# Polar and nonpolar recognition of a DUF2325 domain by a nanobody

A surface that mixes charged, polar and oily side chains poses a problem of compensation. A binder gains by covering the oily groups, but each polar group it strips of water needs a new partner. The target here, a DUF2325 domain-containing protein from Bacillota, presents such a mixture across helices, strands and loops.

Target sequence: MSVVIIGGHERMERIYKDTGKKHGCKVKVFTKMQGNLMKRIGNPDYIVTFTDVVSHKLLDMTMKISRKKNIPNLRCHNSSLQALENALMEVKSNAKVNSLKKNQI

Starting nanobody: QVQLVESGGGLVQPGRSLRLSCAASGYGFSTWDSAWYRQAPGKQRELVASILSDGRIDYADSVKGRFTISRDNGKNTVYLQMNSLKPEDTAVYYCNVGINFYWGQGTQVTVSS

Predicted starting complex, target first:
């Protein structure tokens, strides 16, 4: 399962990636706006967005990409490690349900 | 586990109004990013209206001025007021909470003479 993490603290990027691996996820992390973000994000199964620490530009672009590519995006108000753990559990629960209904969206 | 239940669909004549409701149950999301989508037969699902947790509201051009999205946080419910309905508004309307994250089962709206 592939997950893109958007926002949060730059100093936490390695920790975000390691936490994703612990949950069996392939993880990319973008804490700052970058050129060609649409291509760099690709087509992950899920996006998790930290809204407490994120630039407006990165947040708005991520929302546009998520809607255009129909990628599920869970927004988390809190960028703590526990909040990421909770978000990843929610993503995994959603993926389990959606595996039976993926062709209906 | 969040469940979404849409209601308020039906058959109406052109020019009439309907009000759709989407009630959310359960815990597990921290935002009130909500949207209504619709899918007509043989067409792709399209965004109709959205209301984000920060209060930003957007409408598809085809419904702007006729449809109004609103939210009641106390009731955990999102509404779509649809005025001046046209035959081209005929579709199954889907509630979405989170950006593409939680989906309802849909409610049929049919606008016909």
């Amino acid at each position: 399962m592939s997950v893109v993490i958007i926002g949060g603290h730059e100093r936490m990027e390695r920790i975000y990636k390691d936490t994703g691996k612990k949950h069996g996820c392939k993880v990319k992390v973008f804490t700052k706006m970058q050129g060609n973000l649409m291509k760099r994000i690709g087509n992950p199964d899920y996006i998790v967005t930290f809204t407490d620490v994120v630039s407006h530009k990165l947040l708005d672009m991520t929302m546009k990409i998520s809607r255009k590519k129909n990628i599920p995006n869970l927004r988390c108000h809190n960028s703590s490690l526990q909040a990421l753990e909770n978000a990843l559990m929610e993503v995994k629960s959603n993926a389990k349900v959606n595996s039976l209904k993926k062709n209906q969206i | 586990q969040v469940q979404l239940v849409e209601s308020g669909g039906g058959l109406v004549q052109p020019g009439r109004s309907l009000r759709l409701s989407c009630a959310a149950s359960g815990y597990g999301f921290s935002t009130w990013d909500s949207a209504w989508y619709r899918q007509a037969p043989g067409k792709q699902r399209e965004l109709v209206a959205s209301i984000l947790s920060d209060g930003r509201i957007d409408y598809a051009d085809s419904v702007k001025g006729r449809f109004t999205i609103s939210r009641d946080n106390g009731k955990n419910t999102v509404y779509l007021q649809m005025n001046s309905l046209k035959p081209e508004d005929t579709a199954v309307y889907y509630c979405n909470v989170g950006i593409n994250f939680y989906w309802g089962q849909g409610t049929q709206v049919t606008v016909s003479s």

Residues are numbered sequentially along each chain, not by an antibody scheme. All structures and all shifts in binding described here are computed, not measured. Each variant is built on the current lead, the best design up to that point, and every change is in the binder.

## The CDR1 and CDR2 flanks

The first variant is G28N/R56M. Gly28, in CDR1, has no steady contact with the target, and Arg56, in CDR2, only grazes the target's Asp60. Predicted engagement is greatly improved over the starting design, and the variant becomes the current lead. Neither new residue makes a steady contact, so the contacts do not explain the gain, and neither change can be credited alone.

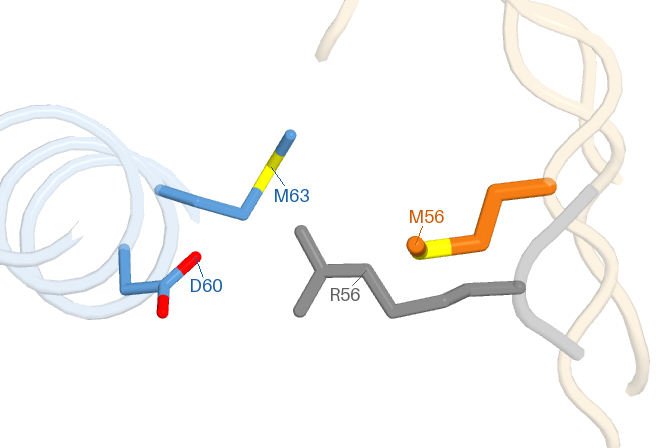
R56M near Asp60 and Met63, with the old side chain in gray, the new one in orange and target residues in blue. These views use one predicted model apiece and draw its polar contacts as dashes; a bond that most other predictions lack is treated as absent in the text.

L52F puts an aromatic ring in CDR2, where leucine rests against the target's Met63. Following this change, the nanobody is expected to bind far less tightly, and the lead stays as it is. The variant has no reliable placement on the target. A rigid ring may be too bulky for this spot.

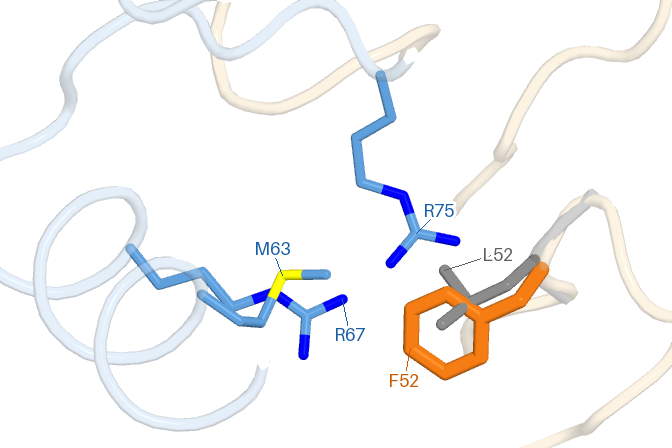
L52F overlaid on the earlier pose, with the target's Met63, Arg67 and Arg75.

Y27L replaces a CDR1 tyrosine that lies against the target's Glu90 and hydrogen bonds to it. According to the prediction, this variant binds worse than the current lead, so tyrosine is retained. Leu27 makes no steady contact, plausibly because it is shorter and has no hydroxyl to offer the carboxylate.

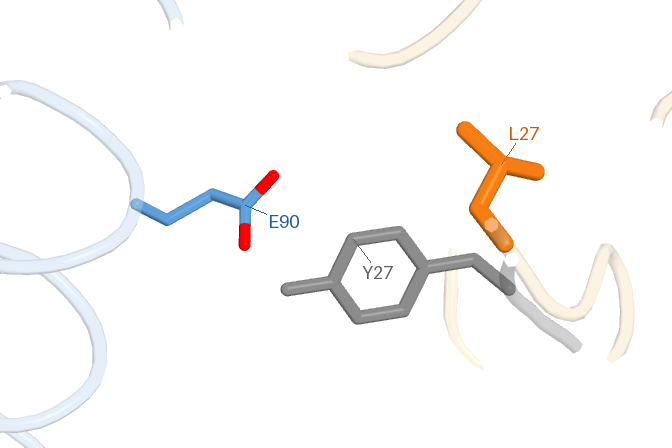
Y27L beside the target's Glu90.

## CDR3 and its neighbours

S53V/N100S/Y102R alters one CDR2 position and two in CDR3. Ser53 brushes the target's Arg75, Asn100 hydrogen bonds to the backbone of its Ser66 and leans on its Asn70, and Tyr102 both packs and hydrogen bonds with its Glu90. In terms of predicted binding, this is a large step backward, and it is dropped. No dependable pose emerges, and the responsible change cannot be singled out.

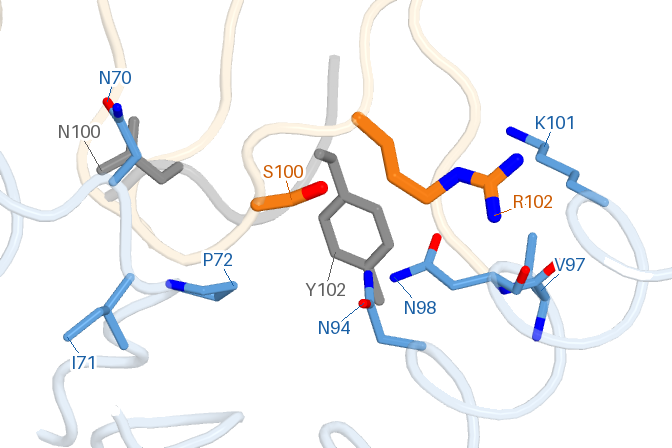
N100S and Y102R overlaid on the earlier pose, near the target's Asn70, Pro72, Asn94 and Lys101.

F101L shrinks a CDR3 side chain that touches the target's Tyr46, Pro72, Leu74, Glu90, Val91 and Asn94, while its backbone hydrogen bonds to Asn94. The computed effect on engagement is an improvement, making this the current lead. Leu101 keeps the backbone bond and packs against Tyr46 and Asn94. Since it does better while touching less, a branched aliphatic group may fit this largely nonpolar patch with less strain than a ring.

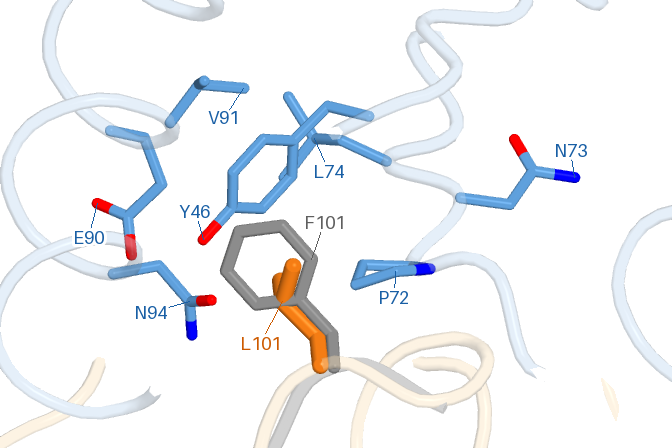
F101L among the target's Tyr46, Pro72, Leu74, Glu90, Val91 and Asn94.

In S30N/M56R/N100L, the outgoing Ser30 and Met56 have no steady partners, whereas Asn100 touches the target's Asn70 and hydrogen bonds to the backbone of its Ser66 and Ile71. With these changes the binder is predicted to hold more tightly, and all are carried forward. Asn30 meets the target's His77, the restored Arg56 forms a salt bridge with Asp60, and Leu100 keeps only the Asn70 packing. The binder's Phe29 also settles against the target's Cys76, Asn86 and Ala87. Any of these new contacts could contribute.

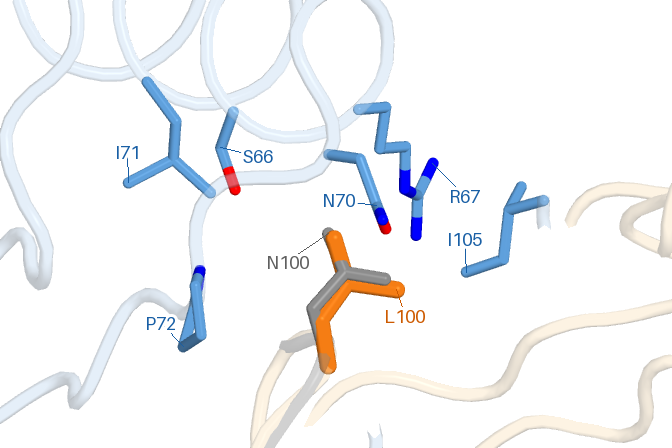
N100L near the target's Ser66, Arg67, Asn70 and Ile71.

S50R/L52R/L100R introduces three positive charges. Ser50 hydrogen bonds to the target's Arg67, Leu52 now only skims its Met63, Arg67 and Arg75, and Leu100 rests on its Asn70. The prediction ranks this variant below the current lead, which stands.

The pose shifts. Arg50 finds no steady partner, Arg52 presses against the like-charged Arg67, and Arg100 hydrogen bonds to the Asn70 backbone. The binder's Asp33 gains a salt bridge with Arg67, but its Phe29 loses packing. Repulsion on this arginine-bearing face is a plausible cause, though no change is isolated.

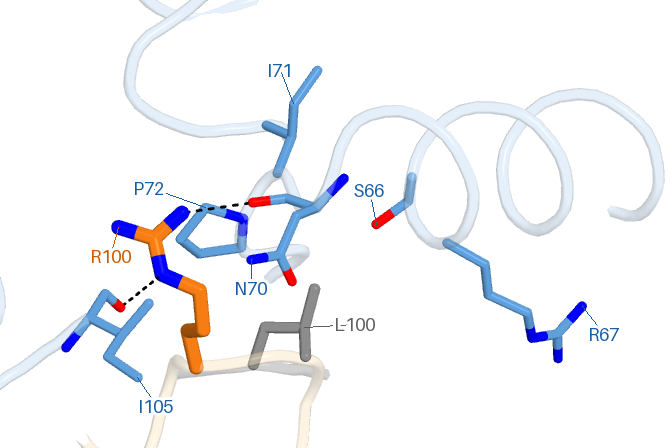
L100R near the target's Arg67, Asn70 and Ile105.

L100N/L101F returns two CDR3 positions to their starting residues. The outgoing Leu100 touches the target's Asn70, and Leu101 its Tyr46, Pro72, Leu74 and Asn94. For modelled binding, the pair is a major setback and is discarded. Asn100 regains its bond to the Ser66 backbone and Phe101 its broad footprint, yet the binder's Phe29 leaves the target's Leu74, Cys76 and Asn86. Both phenylalanines reach for Leu74, so they may compete for space.

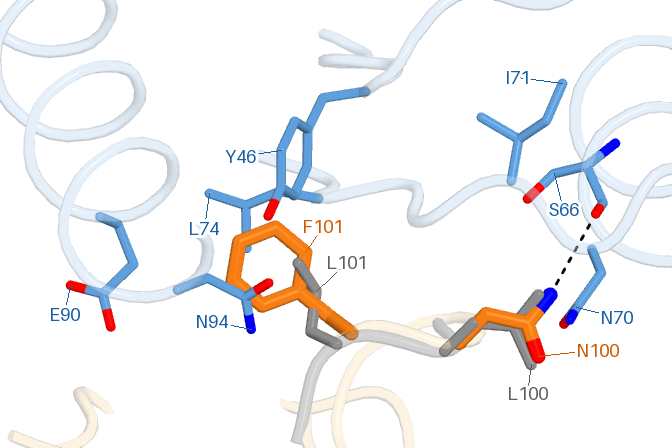
L100N and L101F with the target's Tyr46, Ser66, Asn70, Leu74, Glu90 and Asn94.

Y102H exchanges the tyrosine that hydrogen bonds to the target's Glu90 and lies against its Asn94. Predicted engagement falls sharply, leaving the lead unchanged. His102 still bonds to Glu90, but the Asn94 packing disappears, as do the contacts of the binder's Phe29 with Leu74, Cys76 and Asn86. The hydrogen bond alone seems insufficient without tyrosine's larger ring.

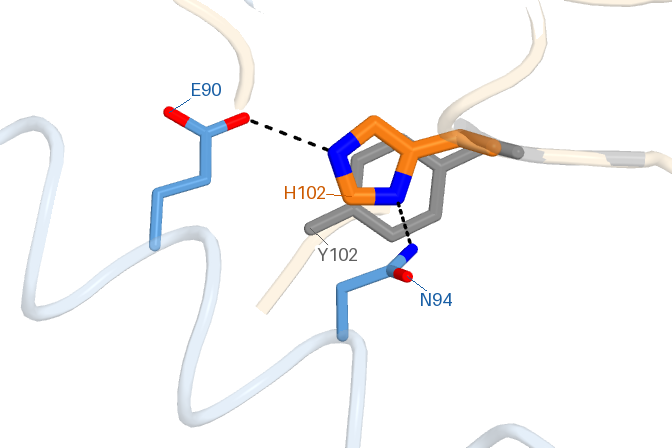
Y102H with the target's Glu90 and Asn94.

## The polar rim

S53D adds a negative charge in CDR2, where serine makes only glancing contact with the target's Arg75. Following this change, tighter binding is expected, and the variant becomes the current lead. Asp53 hydrogen bonds to the target's His77, and the binder's framework Arg45 gains a hydrogen bond to Asn70. A carboxylate probably suits this spot because it can accept a bond from histidine while sitting near a positive charge.

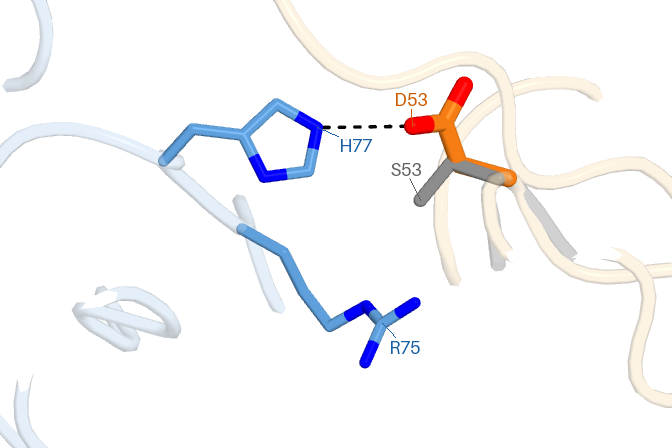
S53D beside the target's Arg75 and His77.

L100N, now made alone, replaces the leucine lying against the target's Asn70. According to the prediction, the variant binds about as well as the current lead, which keeps its leucine. Asn100 preserves the packing and bonds to the backbone of the target's Ser66 and Ile71, while the binder's Arg45 loses its bond to Asn70. These effects may cancel. The result also points to Phe101 as the likelier liability in L100N/L101F, although the backgrounds differ.

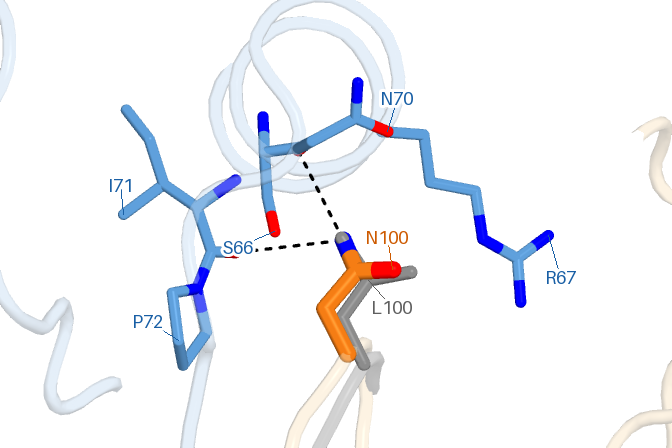
L100N near the target's Ser66, Asn70 and Ile71.

Y102N substitutes a small amide for the tyrosine that engages the target's Glu90 and Asn94. In terms of computed binding, it is a severe loss and is set aside. No convincing complex is found. Asparagine can donate a hydrogen bond but, like histidine, presumably lacks the reach and surface of tyrosine.

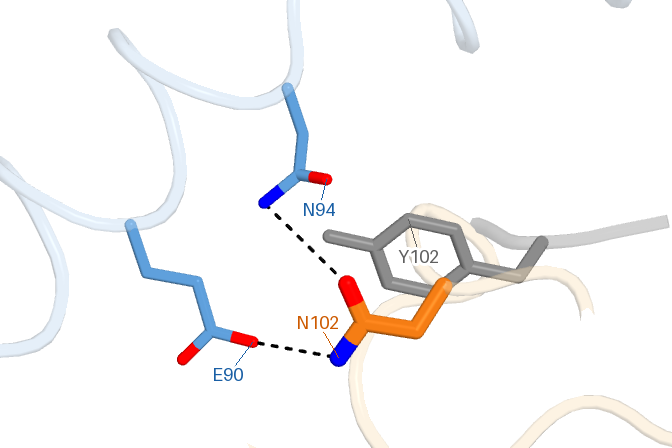
Y102N near the target's Glu90 and Asn94.

## Along the target's Asn73–Arg75 strand

I99W enlarges a CDR3 residue that packs against the target's Met63, Asn73 and Arg75 and pairs with Asn73 through a backbone hydrogen bond. The predicted effect is a steep drop in engagement, so isoleucine stays. Trp99 keeps the backbone pairing and reaches the target's Ser66 and Arg67, hydrogen bonding to the serine, but gives up Arg75. The binder's Thr31 loses Arg75 and His77, and its Tyr102 loses Asn94. The indole may wedge neighbouring parts of the interface apart.

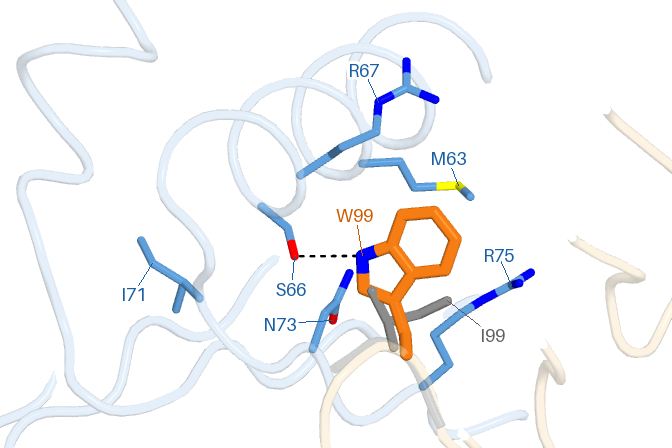
I99W among the target's Met63, Ser66, Arg67, Asn73 and Arg75.

D33T removes the CDR1 carboxylate that forms a salt bridge with the target's Arg75. After this change the binder is expected to hold far more weakly, and the lead is kept. Thr33 scarcely reaches Arg75. The binder's Asp53 takes over the salt bridge, but its Thr31 loses a bond to the Arg75 backbone and its Phe29 leaves Leu74 and Glu90. The position of the charge appears to matter, perhaps because Asp33 holds CDR1 against the strand.

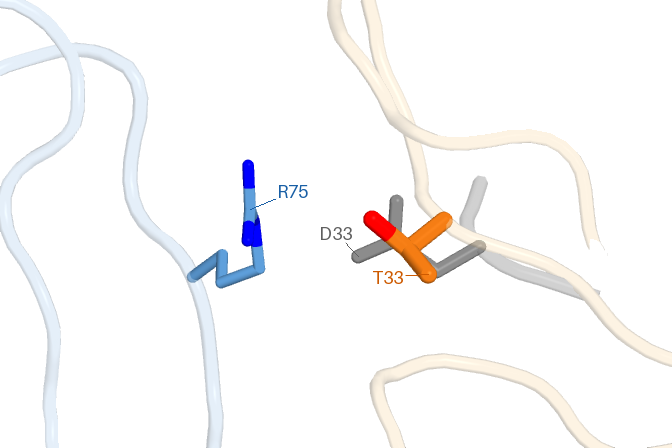
D33T beside the target's Arg75.

R56G/I99S/Y102L replaces the binder residues that pair with the target's Asp60, pack along its Met63, Asn73 and Arg75, and bond to its Glu90, respectively. The prediction places this variant far below the current lead, and it goes no further. Its pose is unresolved. Losing a charge, a nonpolar surface and a hydroxyl together could account for this, in unknown proportions.

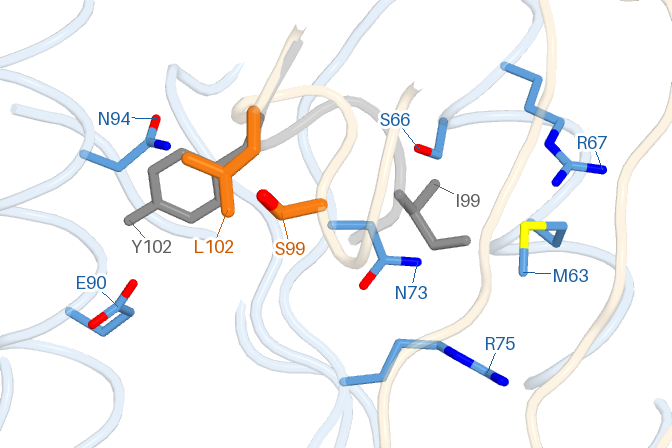
I99S and Y102L overlaid on the earlier pose, with the target's Met63, Asn73, Arg75, Glu90 and Asn94.

N30S/L52I/I99N touches every CDR. Asn30 lies against the target's His77 and bonds to it through its own backbone, Leu52 rests on the target's Met63, and Ile99 covers Met63 and the strand. For predicted binding, this is a long step backward, and the lead is unchanged. No trustworthy pose results. A polar amide may be costly where isoleucine covered methionine, though the other changes could share responsibility.

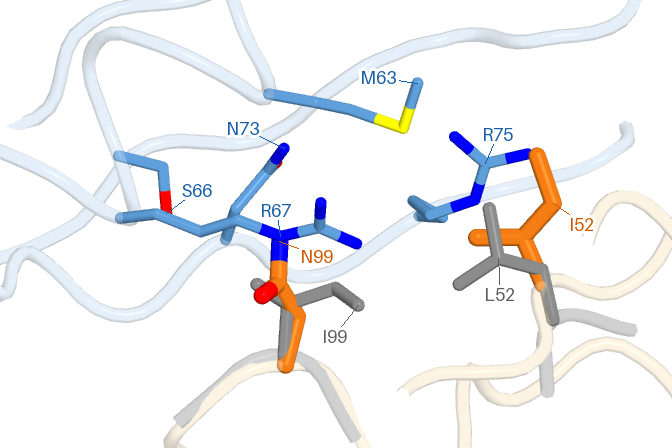
I99N and L52I near the target's Met63, Arg67, Asn73 and Arg75.

T31Q/L100M lengthens two side chains. Thr31 hydrogen bonds to the backbone of the target's Arg75 and packs against Arg75 and His77, while Leu100 touches its Asn70. Computed engagement is reduced, so neither change is kept. Gln31 retains its packing but trades the backbone bond for one to the target's Thr51, and Met100 extends to Arg67. The binder's Ser50 gains a bond to Arg67 as its Arg45 loses Asn70. Threonine may hold the strand better than flexible glutamine, but the changes are not separated.

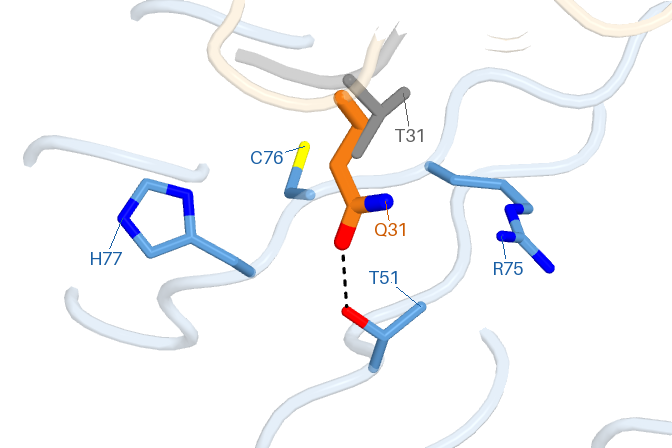
T31Q with the target's Thr51, Arg75, Cys76 and His77.

D33G/D53L/L101N replaces the aspartates that engage the target's Arg75 and His77, along with the leucine that covers its Tyr46, Pro72 and Leu74. Following these changes, much weaker binding is predicted, and the variant is not adopted. It cannot be placed reliably on the target. Removing both carboxylates while putting an amide on a nonpolar patch probably spoils the chemical match in several places.

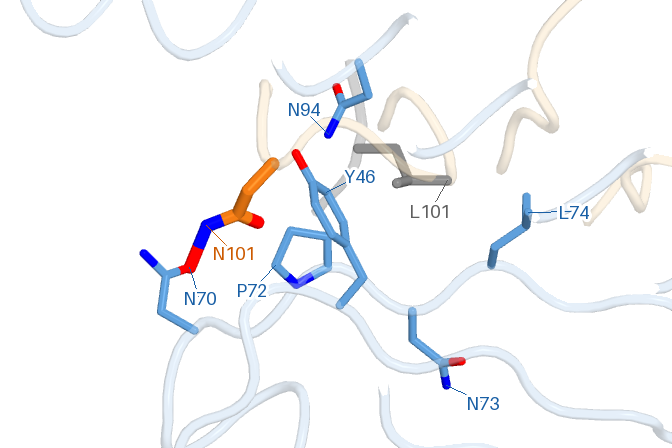
L101N near the target's Tyr46, Pro72, Leu74 and Asn94.

## The whole interface

The best design overall is the lead established by S53D, which differs from the start by G28N/S30N/S53D/N100L/F101L. It is predicted to bind far better than the starting nanobody, and its interface is modelled with confidence.

Final sequence: QVQLVESGGGLVQPGRSLRLSCAASGYNFNTWDSAWYRQAPGKQRELVASILDDGRIDYADSVKGRFTISRDNGKNTVYLQMNSLKPEDTAVYYCNVGILLYWGQGTQVTVSS

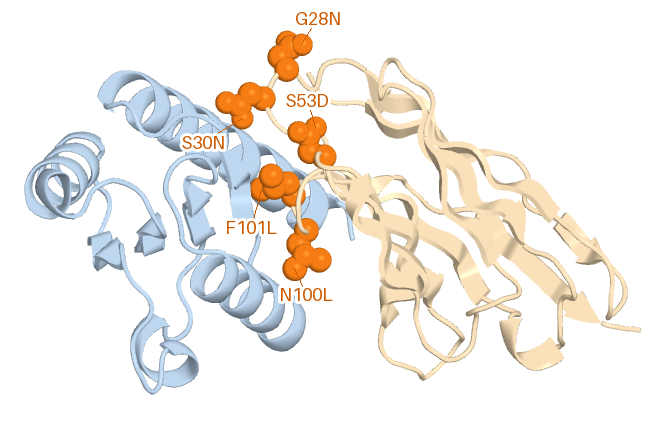
The final complex, with the target in pale blue, the binder in pale orange and side chains that differ from the start as orange spheres.

The predictions favor a binder that grips the target's Asn73–Arg75 strand with compact side chains and matches the polar groups around it. Asp33 supplies the negative charge for the target's Arg75, and Asp53 an acceptor for its His77. Asn30 and Thr31 add hydrogen bonds in the same region, and Arg56 pairs with the target's Asp60, although these are never varied alone.

For packing, the predictions prefer medium-sized aliphatic residues: Leu52 and Ile99 at the target's Met63, and Leu101 over its Tyr46, Pro72 and Leu74. Phe29 covers the target's Leu74, Cys76 and Ala87, and loses ground in several weaker variants. Position 102 is best served by tyrosine, which both bonds to the target's Glu90 and packs on its Asn94. Tyrosine also outperforms leucine at 27, while position 100 accepts leucine or asparagine about equally.

The predictions argue against the aromatic rings tried at 52, 99 and 101, smaller replacements for Tyr102, loss of the charge at 33 and, less certainly, added arginines near the target's Arg67. Extra contacts at one residue count for little when its neighbours lose theirs.